A minibinder against ribosomal protein uS8

The binder covered a patch of bacterial small ribosomal subunit protein uS8 formed by the end of a helix, neighboring strands and their loops. A glycine and several hydrophobic side chains lay at its center, with lysines, an arginine and acidic residues around them. All structures here were modeled, so every effect on binding is a prediction and none was measured.

Target sequence: MDTIANMLTIIRNGCMAKKSEVIVQYSKINEKIIDIFKKEGFILGYEKEMKDNHPVIKVKLGYDDKKRPIINSLIRVSKPGRRVYVKHAAIQPVKRGLGVAILSTSKGVMTDKEAIKNNIGGELLCKIW

Starting binder, 63 residues: MTVEEGIKMIGKMTREEKIRFFMELAEAIKREKRKEGEEGKYNELLSQLKVLYRVAVLEIAND

The predicted pose of the binder on its target:
């Protein structure tokens, strides 16, 4: 199963349900994506925890004062059955530059802006705005 | 000031105040990003500014 897609669905559903936090499956790639979400201001924080002897990530979700989610959209792009790769020159802005794309590159998991700055392409994992 | 307090403050602003605050946030983000330098040190203030930036963008787009 696609553990990235599962995480994004849990976060998306949590935002729609106005939850303060959600629990997602731990993986190295999930943690790296969540760390970018935090650094880009889409979540308030996250903590790696153990639940029933299994690692999980607790993600703190954010809302404005009218209870609108800070995260407007989460799109899974590359999937195990159909991978999507882009060269740095082909990376397009997300939501006219207001959003972020996350790529898996040979230099690590990074944002579209970082990938362009480093002149490197990779697997386009997901988009957030 | 906490992120939660910042969100409440943004919610009390007029449209003109939100636009001005959004511009100030964008400039503050640029300055904090330069402070991270090439060492890539974690900058909690930058993360917090980005949260407030995301909230301000929501308010402007929906007003």

The binder's third helix made most of the contacts. Its V51, V55 and L58 covered the target's G41, L44 and I70, while its R54 formed a salt bridge with target E40 and hydrogen bonds to the backbone of E40 and L98. Each candidate was made from the best design so far, the incumbent, and compared with it.

The first candidate combined K50->Y, R54->K and E59->D, and the calculation strongly disfavored it. In the incumbent, binder K50 and R54 both paired with target E40, and binder E59 paired with target K66 and R68. The candidate could not be placed reliably on the target. Lysine offers fewer hydrogen bond donors than arginine, aspartate has less reach than glutamate, and tyrosine carries no charge, so any of the three could have contributed.

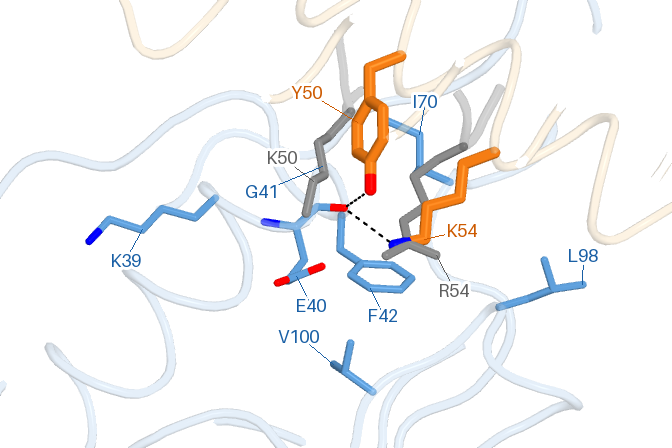
R54->K and K50->Y near target E40, G41, I70 and L98, with old side chains gray, new ones orange and target residues blue. Throughout, dashed lines are the polar contacts of just the one model drawn; some don't hold up in repeat predictions, and the text doesn't count them.

Next came M9->L, K50->R and L58->I, which together were favored by the calculation. Binder R50 kept the salt bridge to target E40 and added a hydrogen bond to the backbone of K39. I58 touched target D64 and R68 as well as I70, which leucine had already reached. Position 9 had no steady contact in either form, and binder E59 lost its bridge to target K66. The added contacts may explain the gain, though no mutation could be credited alone. All three entered the incumbent.

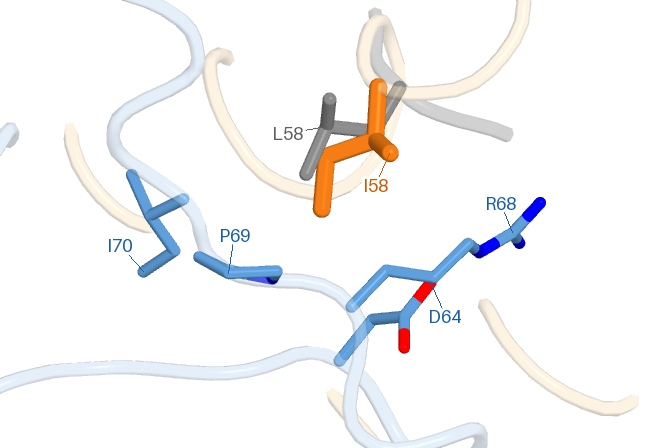
L58->I beside target D64, R68, P69 and I70.

The single mutation S47->A was strongly disfavored. Binder S47, in the third helix, had only grazed target K38, K39 and G41, yet with alanine no reliable complex emerged. Such faint contacts did not explain the result, although alanine differs only by the missing hydroxyl, which suggests a role for that group.

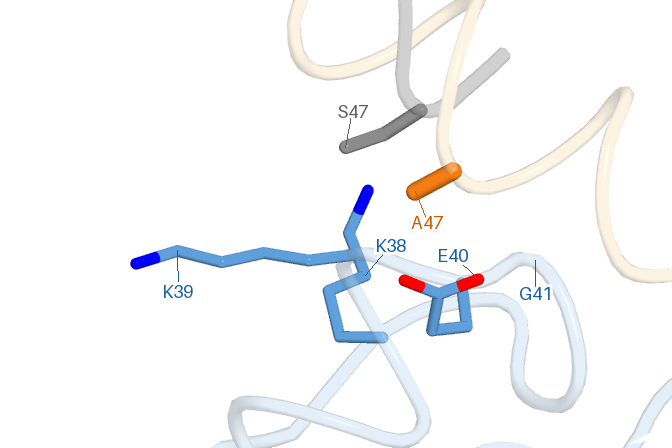
S47->A, overlaid on the earlier pose, near target K38, K39, E40 and G41.

With G37->E, the calculation strongly favored the candidate. The glycine, in the binder's second helix, had made no steady contact, whereas glutamate formed a salt bridge with target K117. Elsewhere, binder K18 no longer lay near the like-charged target R68. The new charge pair probably helped, and replacing a flexible glycine may also have steadied the helix. E37 was carried forward.

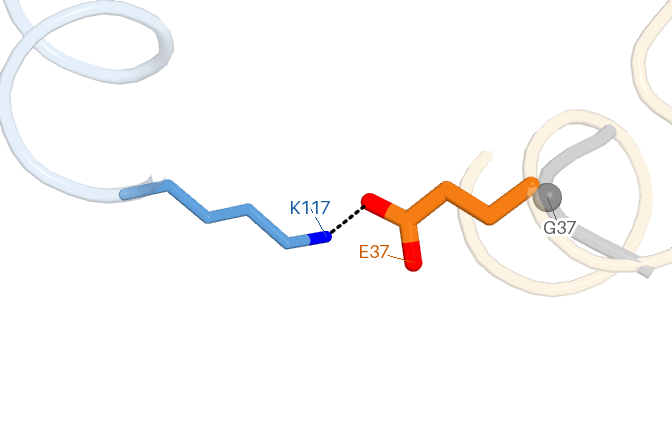
G37->E and target K117.

V51->E was heavily disfavored by the calculation. Binder V51 had rested against target G41 and L44, and the glutamate version had no dependable placement. Burying a carboxylate means stripping away its water, a cost this nonpolar spot probably could not repay.

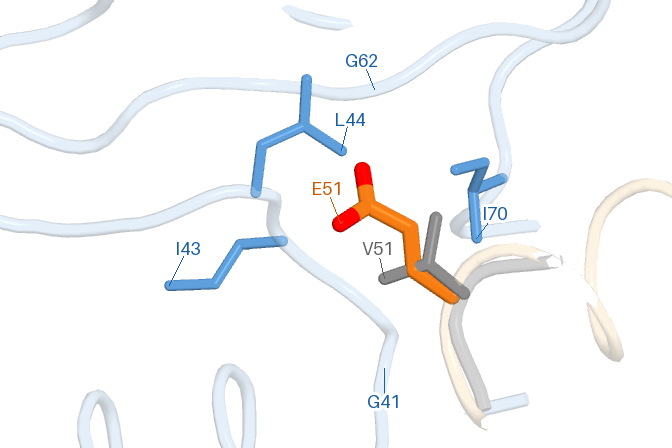
V51->E, overlaid on the earlier pose, among target G41, I43, L44 and I70.

A candidate carrying K8->L, G11->F and R54->Q was strongly disfavored. Binder K8 and G11, in the first helix, had scarcely touched target D65. R54, besides its polar bonds, had lain against target G41, F42 and I70. The model found no convincing complex. Losing the arginine's charge and reach was a plausible cause, but the other mutations were not ruled out.

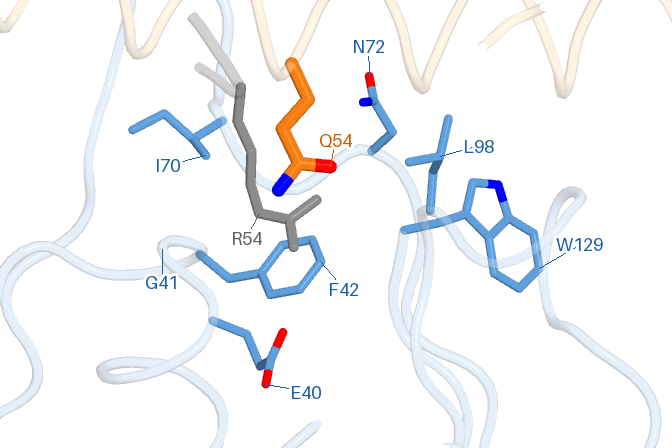
R54->Q near target E40, G41, F42, I70 and L98.

The calculation strongly disfavored E37->G, E59->Q and N62->G together. The bridge from binder position 37 to target K117 vanished. Q59 exchanged a salt bridge with target R68 for a hydrogen bond to D65, and G62 hardly reached R68, against which the asparagine had packed. Binder Y42 also left target K39. Since this candidate undid the earlier gain at position 37, that reversal probably accounted for part of the decline.

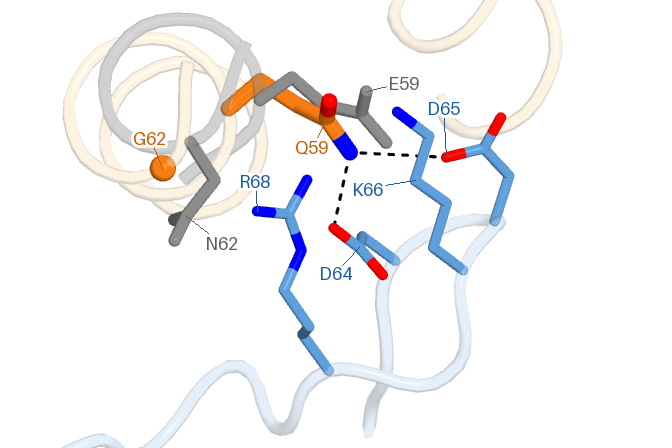
E59->Q and N62->G beside target D64, D65, K66 and R68.

V57->Y was favored by the calculation. The valine, in the binder's third helix, had no steady partner, but tyrosine reached target L98. Its ring presumably extended the hydrophobic contact onto a loop whose backbone binder R54 already held. Y57 joined the incumbent.

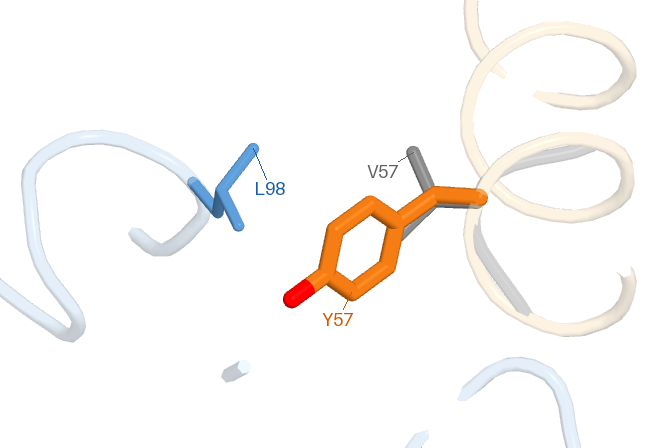
V57->Y and target L98.

The combination K18->L, V51->I and E59->D was strongly disfavored. Binder K18 had sat near the like-charged target K66, V51 against target G41 and L44, and E59 in salt bridges with target K66 and R68. No trustworthy arrangement remained. Any relief from removing the lysine was apparently outweighed, perhaps by the shorter acid or the bulkier branched side chain.

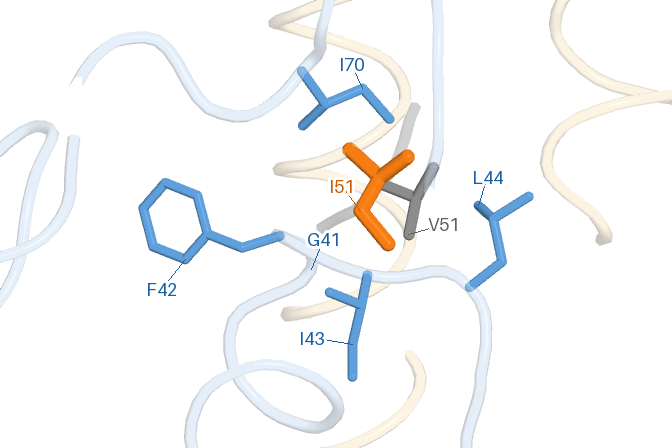
V51->I, overlaid on the earlier pose, near target G41, L44 and I70.

E37->I, Y42->F and E44->W made a candidate that the calculation strongly disfavored. The two binder glutamates had paired with target K117 and K38, respectively, and Y42, in a binder loop, had leaned on target K39. The complex could no longer be modeled with confidence. Hydrophobic side chains cannot supply those charge pairs, a likely though unisolated cause.

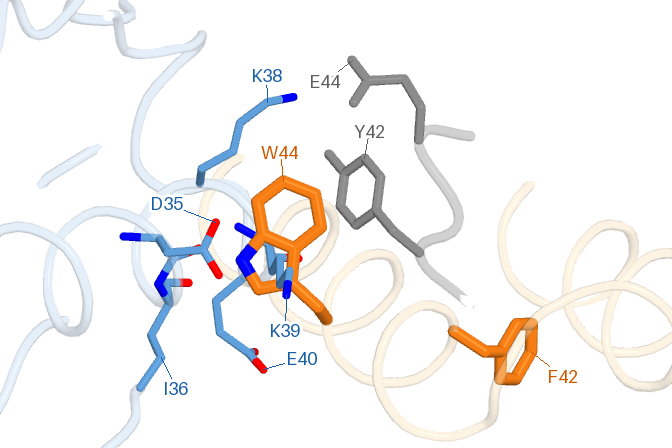
E44->W and Y42->F, overlaid on the earlier pose, near target K38, K39 and E40.

I7->E, E59->R and N62->Q were, as a set, heavily disfavored. Binder I7 had packed against target D64 and D65, while E59 and N62 both met target R68. The candidate had no reliable placement. In the incumbent's geometry, E7 would face two acids and R59 two bases, so repulsion may have arisen at both sites.

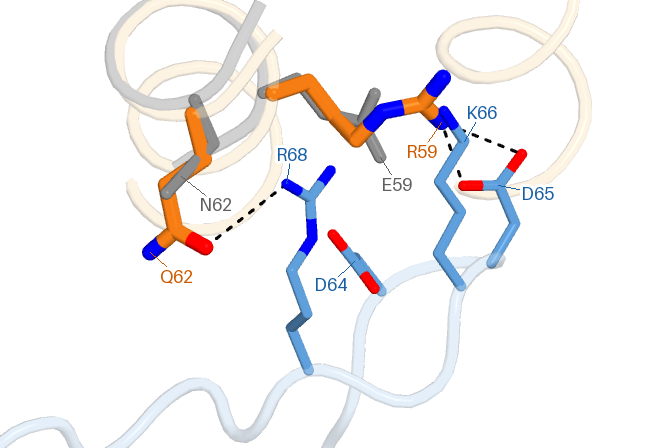
E59->R and N62->Q beside target D64, D65, K66 and R68.

The calculation was essentially indifferent to V51->L. Leucine kept the contacts with target G41 and L44 and added I70, but binder E4 lost its bridge to target K60 and binder R54 stopped touching target G41. Gains and losses may have canceled. The position evidently tolerated a somewhat larger hydrophobic residue, and the incumbent kept valine.

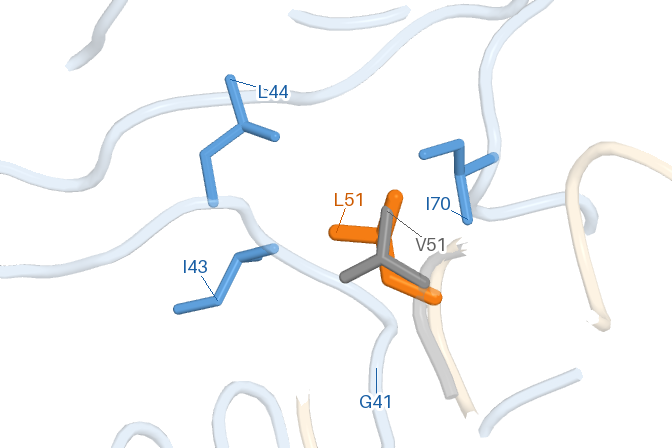
V51->L among target G41, I43, L44 and I70.

R50->L likewise came out about level with the incumbent. Leucine still packed against target E40, but gave up the salt bridge to it and the hydrogen bond to the backbone of target K39. Those polar bonds therefore seemed dispensable, possibly because binder R54 also paired with E40. Arginine stayed.

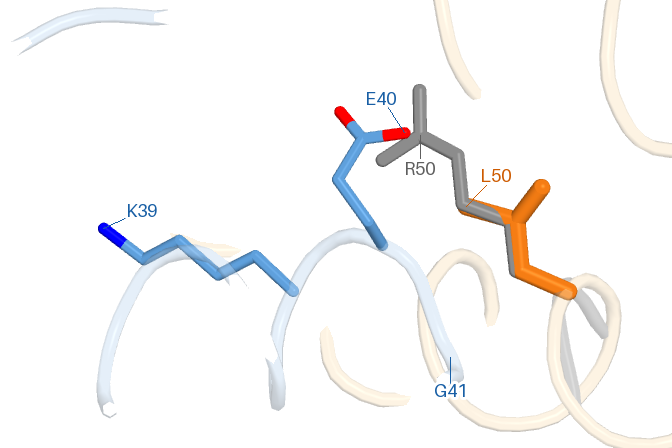
R50->L beside target K39, E40 and G41.

I7->G was strongly disfavored by the calculation. Isoleucine had packed against target D64 and D65, whereas glycine only brushed D65. Binder E4 also lost target K60, and binder S47 lost its contacts with target K38 and K39. These distant losses suggested that the isoleucine helped seat the whole binder, although glycine may also have loosened the first helix.

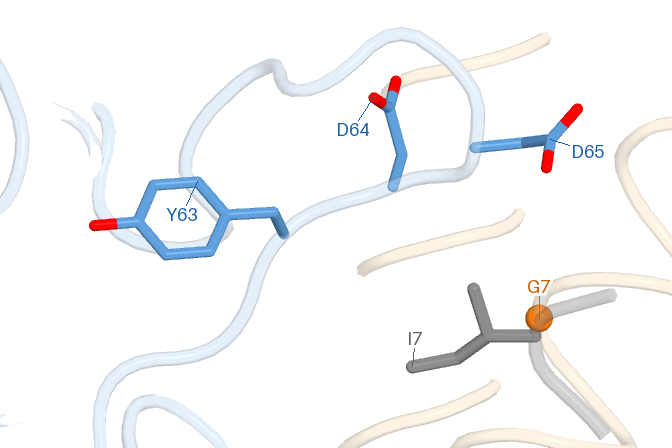
I7->G beside target Y63, D64 and D65.

The calculation disfavored R50->E. Glutamate still touched target E40, but the salt bridge became a meeting of like charges and the backbone hydrogen bond to target K39 disappeared. Since leucine had lost the same bonds at no clear cost, repulsion was the likelier explanation.

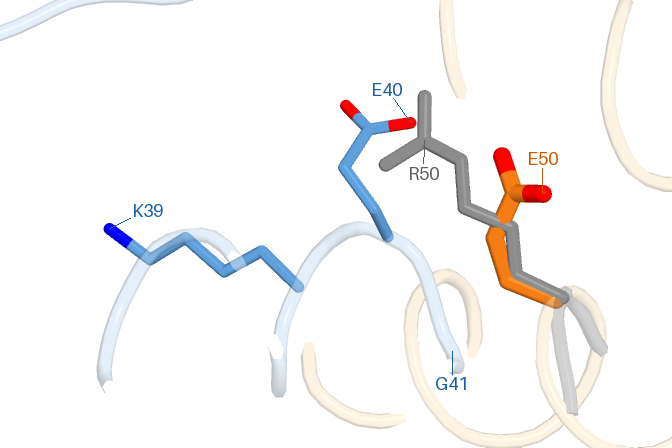
R50->E beside target K39, E40 and G41.

S47->N proved strongly disfavored. In this incumbent, binder S47 hydrogen bonded to target K38 and packed against K39, while asparagine made only glancing contact with those residues and G41. Taken with the alanine result, this suggested that the site needed both serine's small size and its hydroxyl.

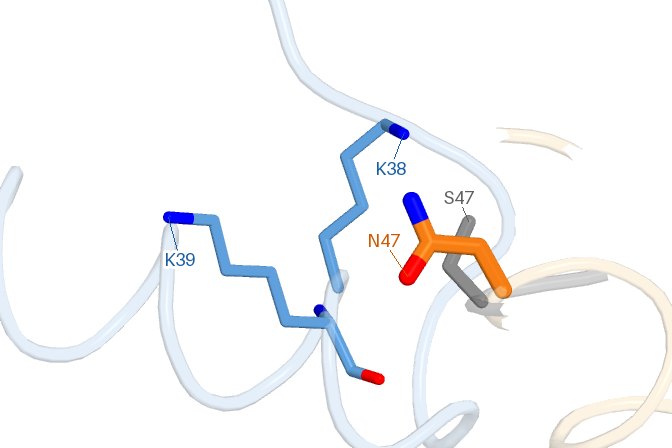
S47->N beside target K38 and K39.

V3->F, E4->Q and R54->E were together strongly disfavored. Binder V3 had only skimmed target L44, E4 had paired with target K60, and R54 with target E40. No credible complex was obtained. Glutamate at 54 would oppose E40 and could not replace arginine's backbone hydrogen bonds, though the first-helix mutations may have shared the blame.

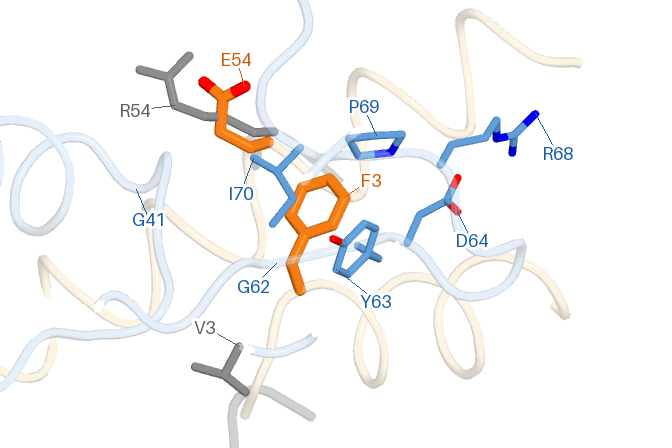
R54->E and V3->F, overlaid on the earlier pose, with target G41, Y63, D64 and I70.

For K8->D, G11->F and E44->R, the calculation was again strongly unfavorable. Binder positions 8 and 11 had lain at the fringe of target D65, and binder E44 had paired with target K38. The binder's placement became uncertain. Both charge reversals could have set like charges together, and phenylalanine may have crowded the space left by glycine.

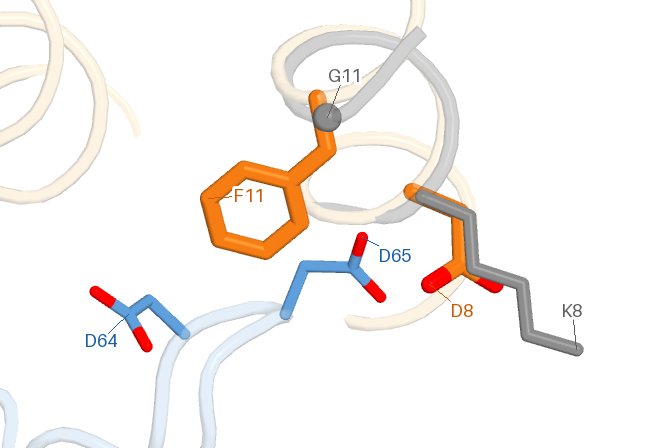
G11->F and K8->D near target D64 and D65.

E37->L, E44->I and V51->I gave a strongly disfavored candidate, with no dependable complex. It removed the binder's acidic partners for target K117 and K38 and enlarged the side chain over target G41 and L44. The missing charge pairs were a plausible cause, but isoleucine at 51 was never tested alone.

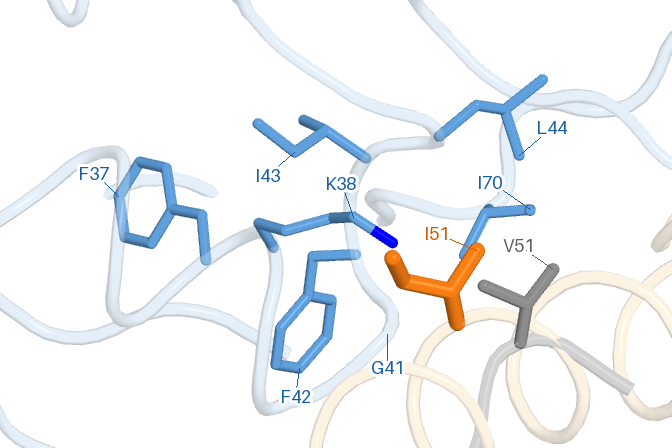
V51->I, overlaid on the earlier pose, near target G41, F42, L44 and I70.

The best design overall was thus the V57->Y candidate, which also carried M9->L, G37->E, K50->R and L58->I. The calculation strongly favored it over the start and modeled its interface with confidence.

Final binder: MTVEEGIKLIGKMTREEKIRFFMELAEAIKREKRKEEEEGKYNELLSQLRVLYRVAYIEIAND

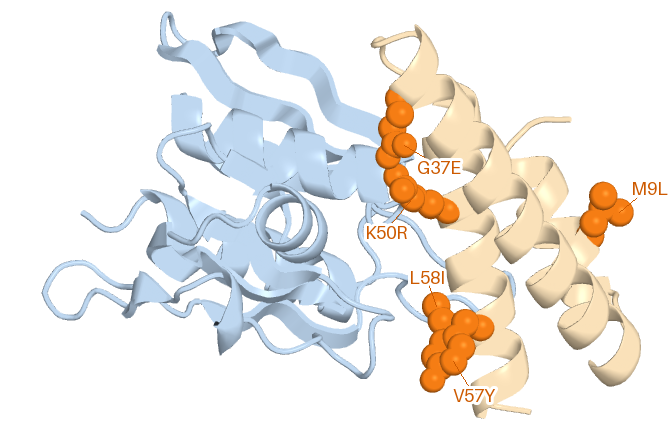
The final complex, with the target pale blue, the binder pale orange and side chains that differ from the start as orange spheres.

For this target, the predictions favored hydrophobic cover at the center: valine or leucine at binder position 51 over target G41 and L44, with V55 and I58 against target I70, and tyrosine at 57 reaching target L98. They also favored isoleucine over glycine at binder position 7, and serine over alanine or asparagine at 47.

Around that center they favored complementary charges, most clearly binder E37 opposite target K117. Binder R54 against target E40, E44 against K38, E4 against K60, and E59 against K66 and R68 appeared worth keeping, although these were only ever changed alongside other positions. Binder position 50 accepted arginine or leucine. The predictions argued against an acid at 50 or 51, and against sets of mutations that removed or reversed the surrounding charge pairs.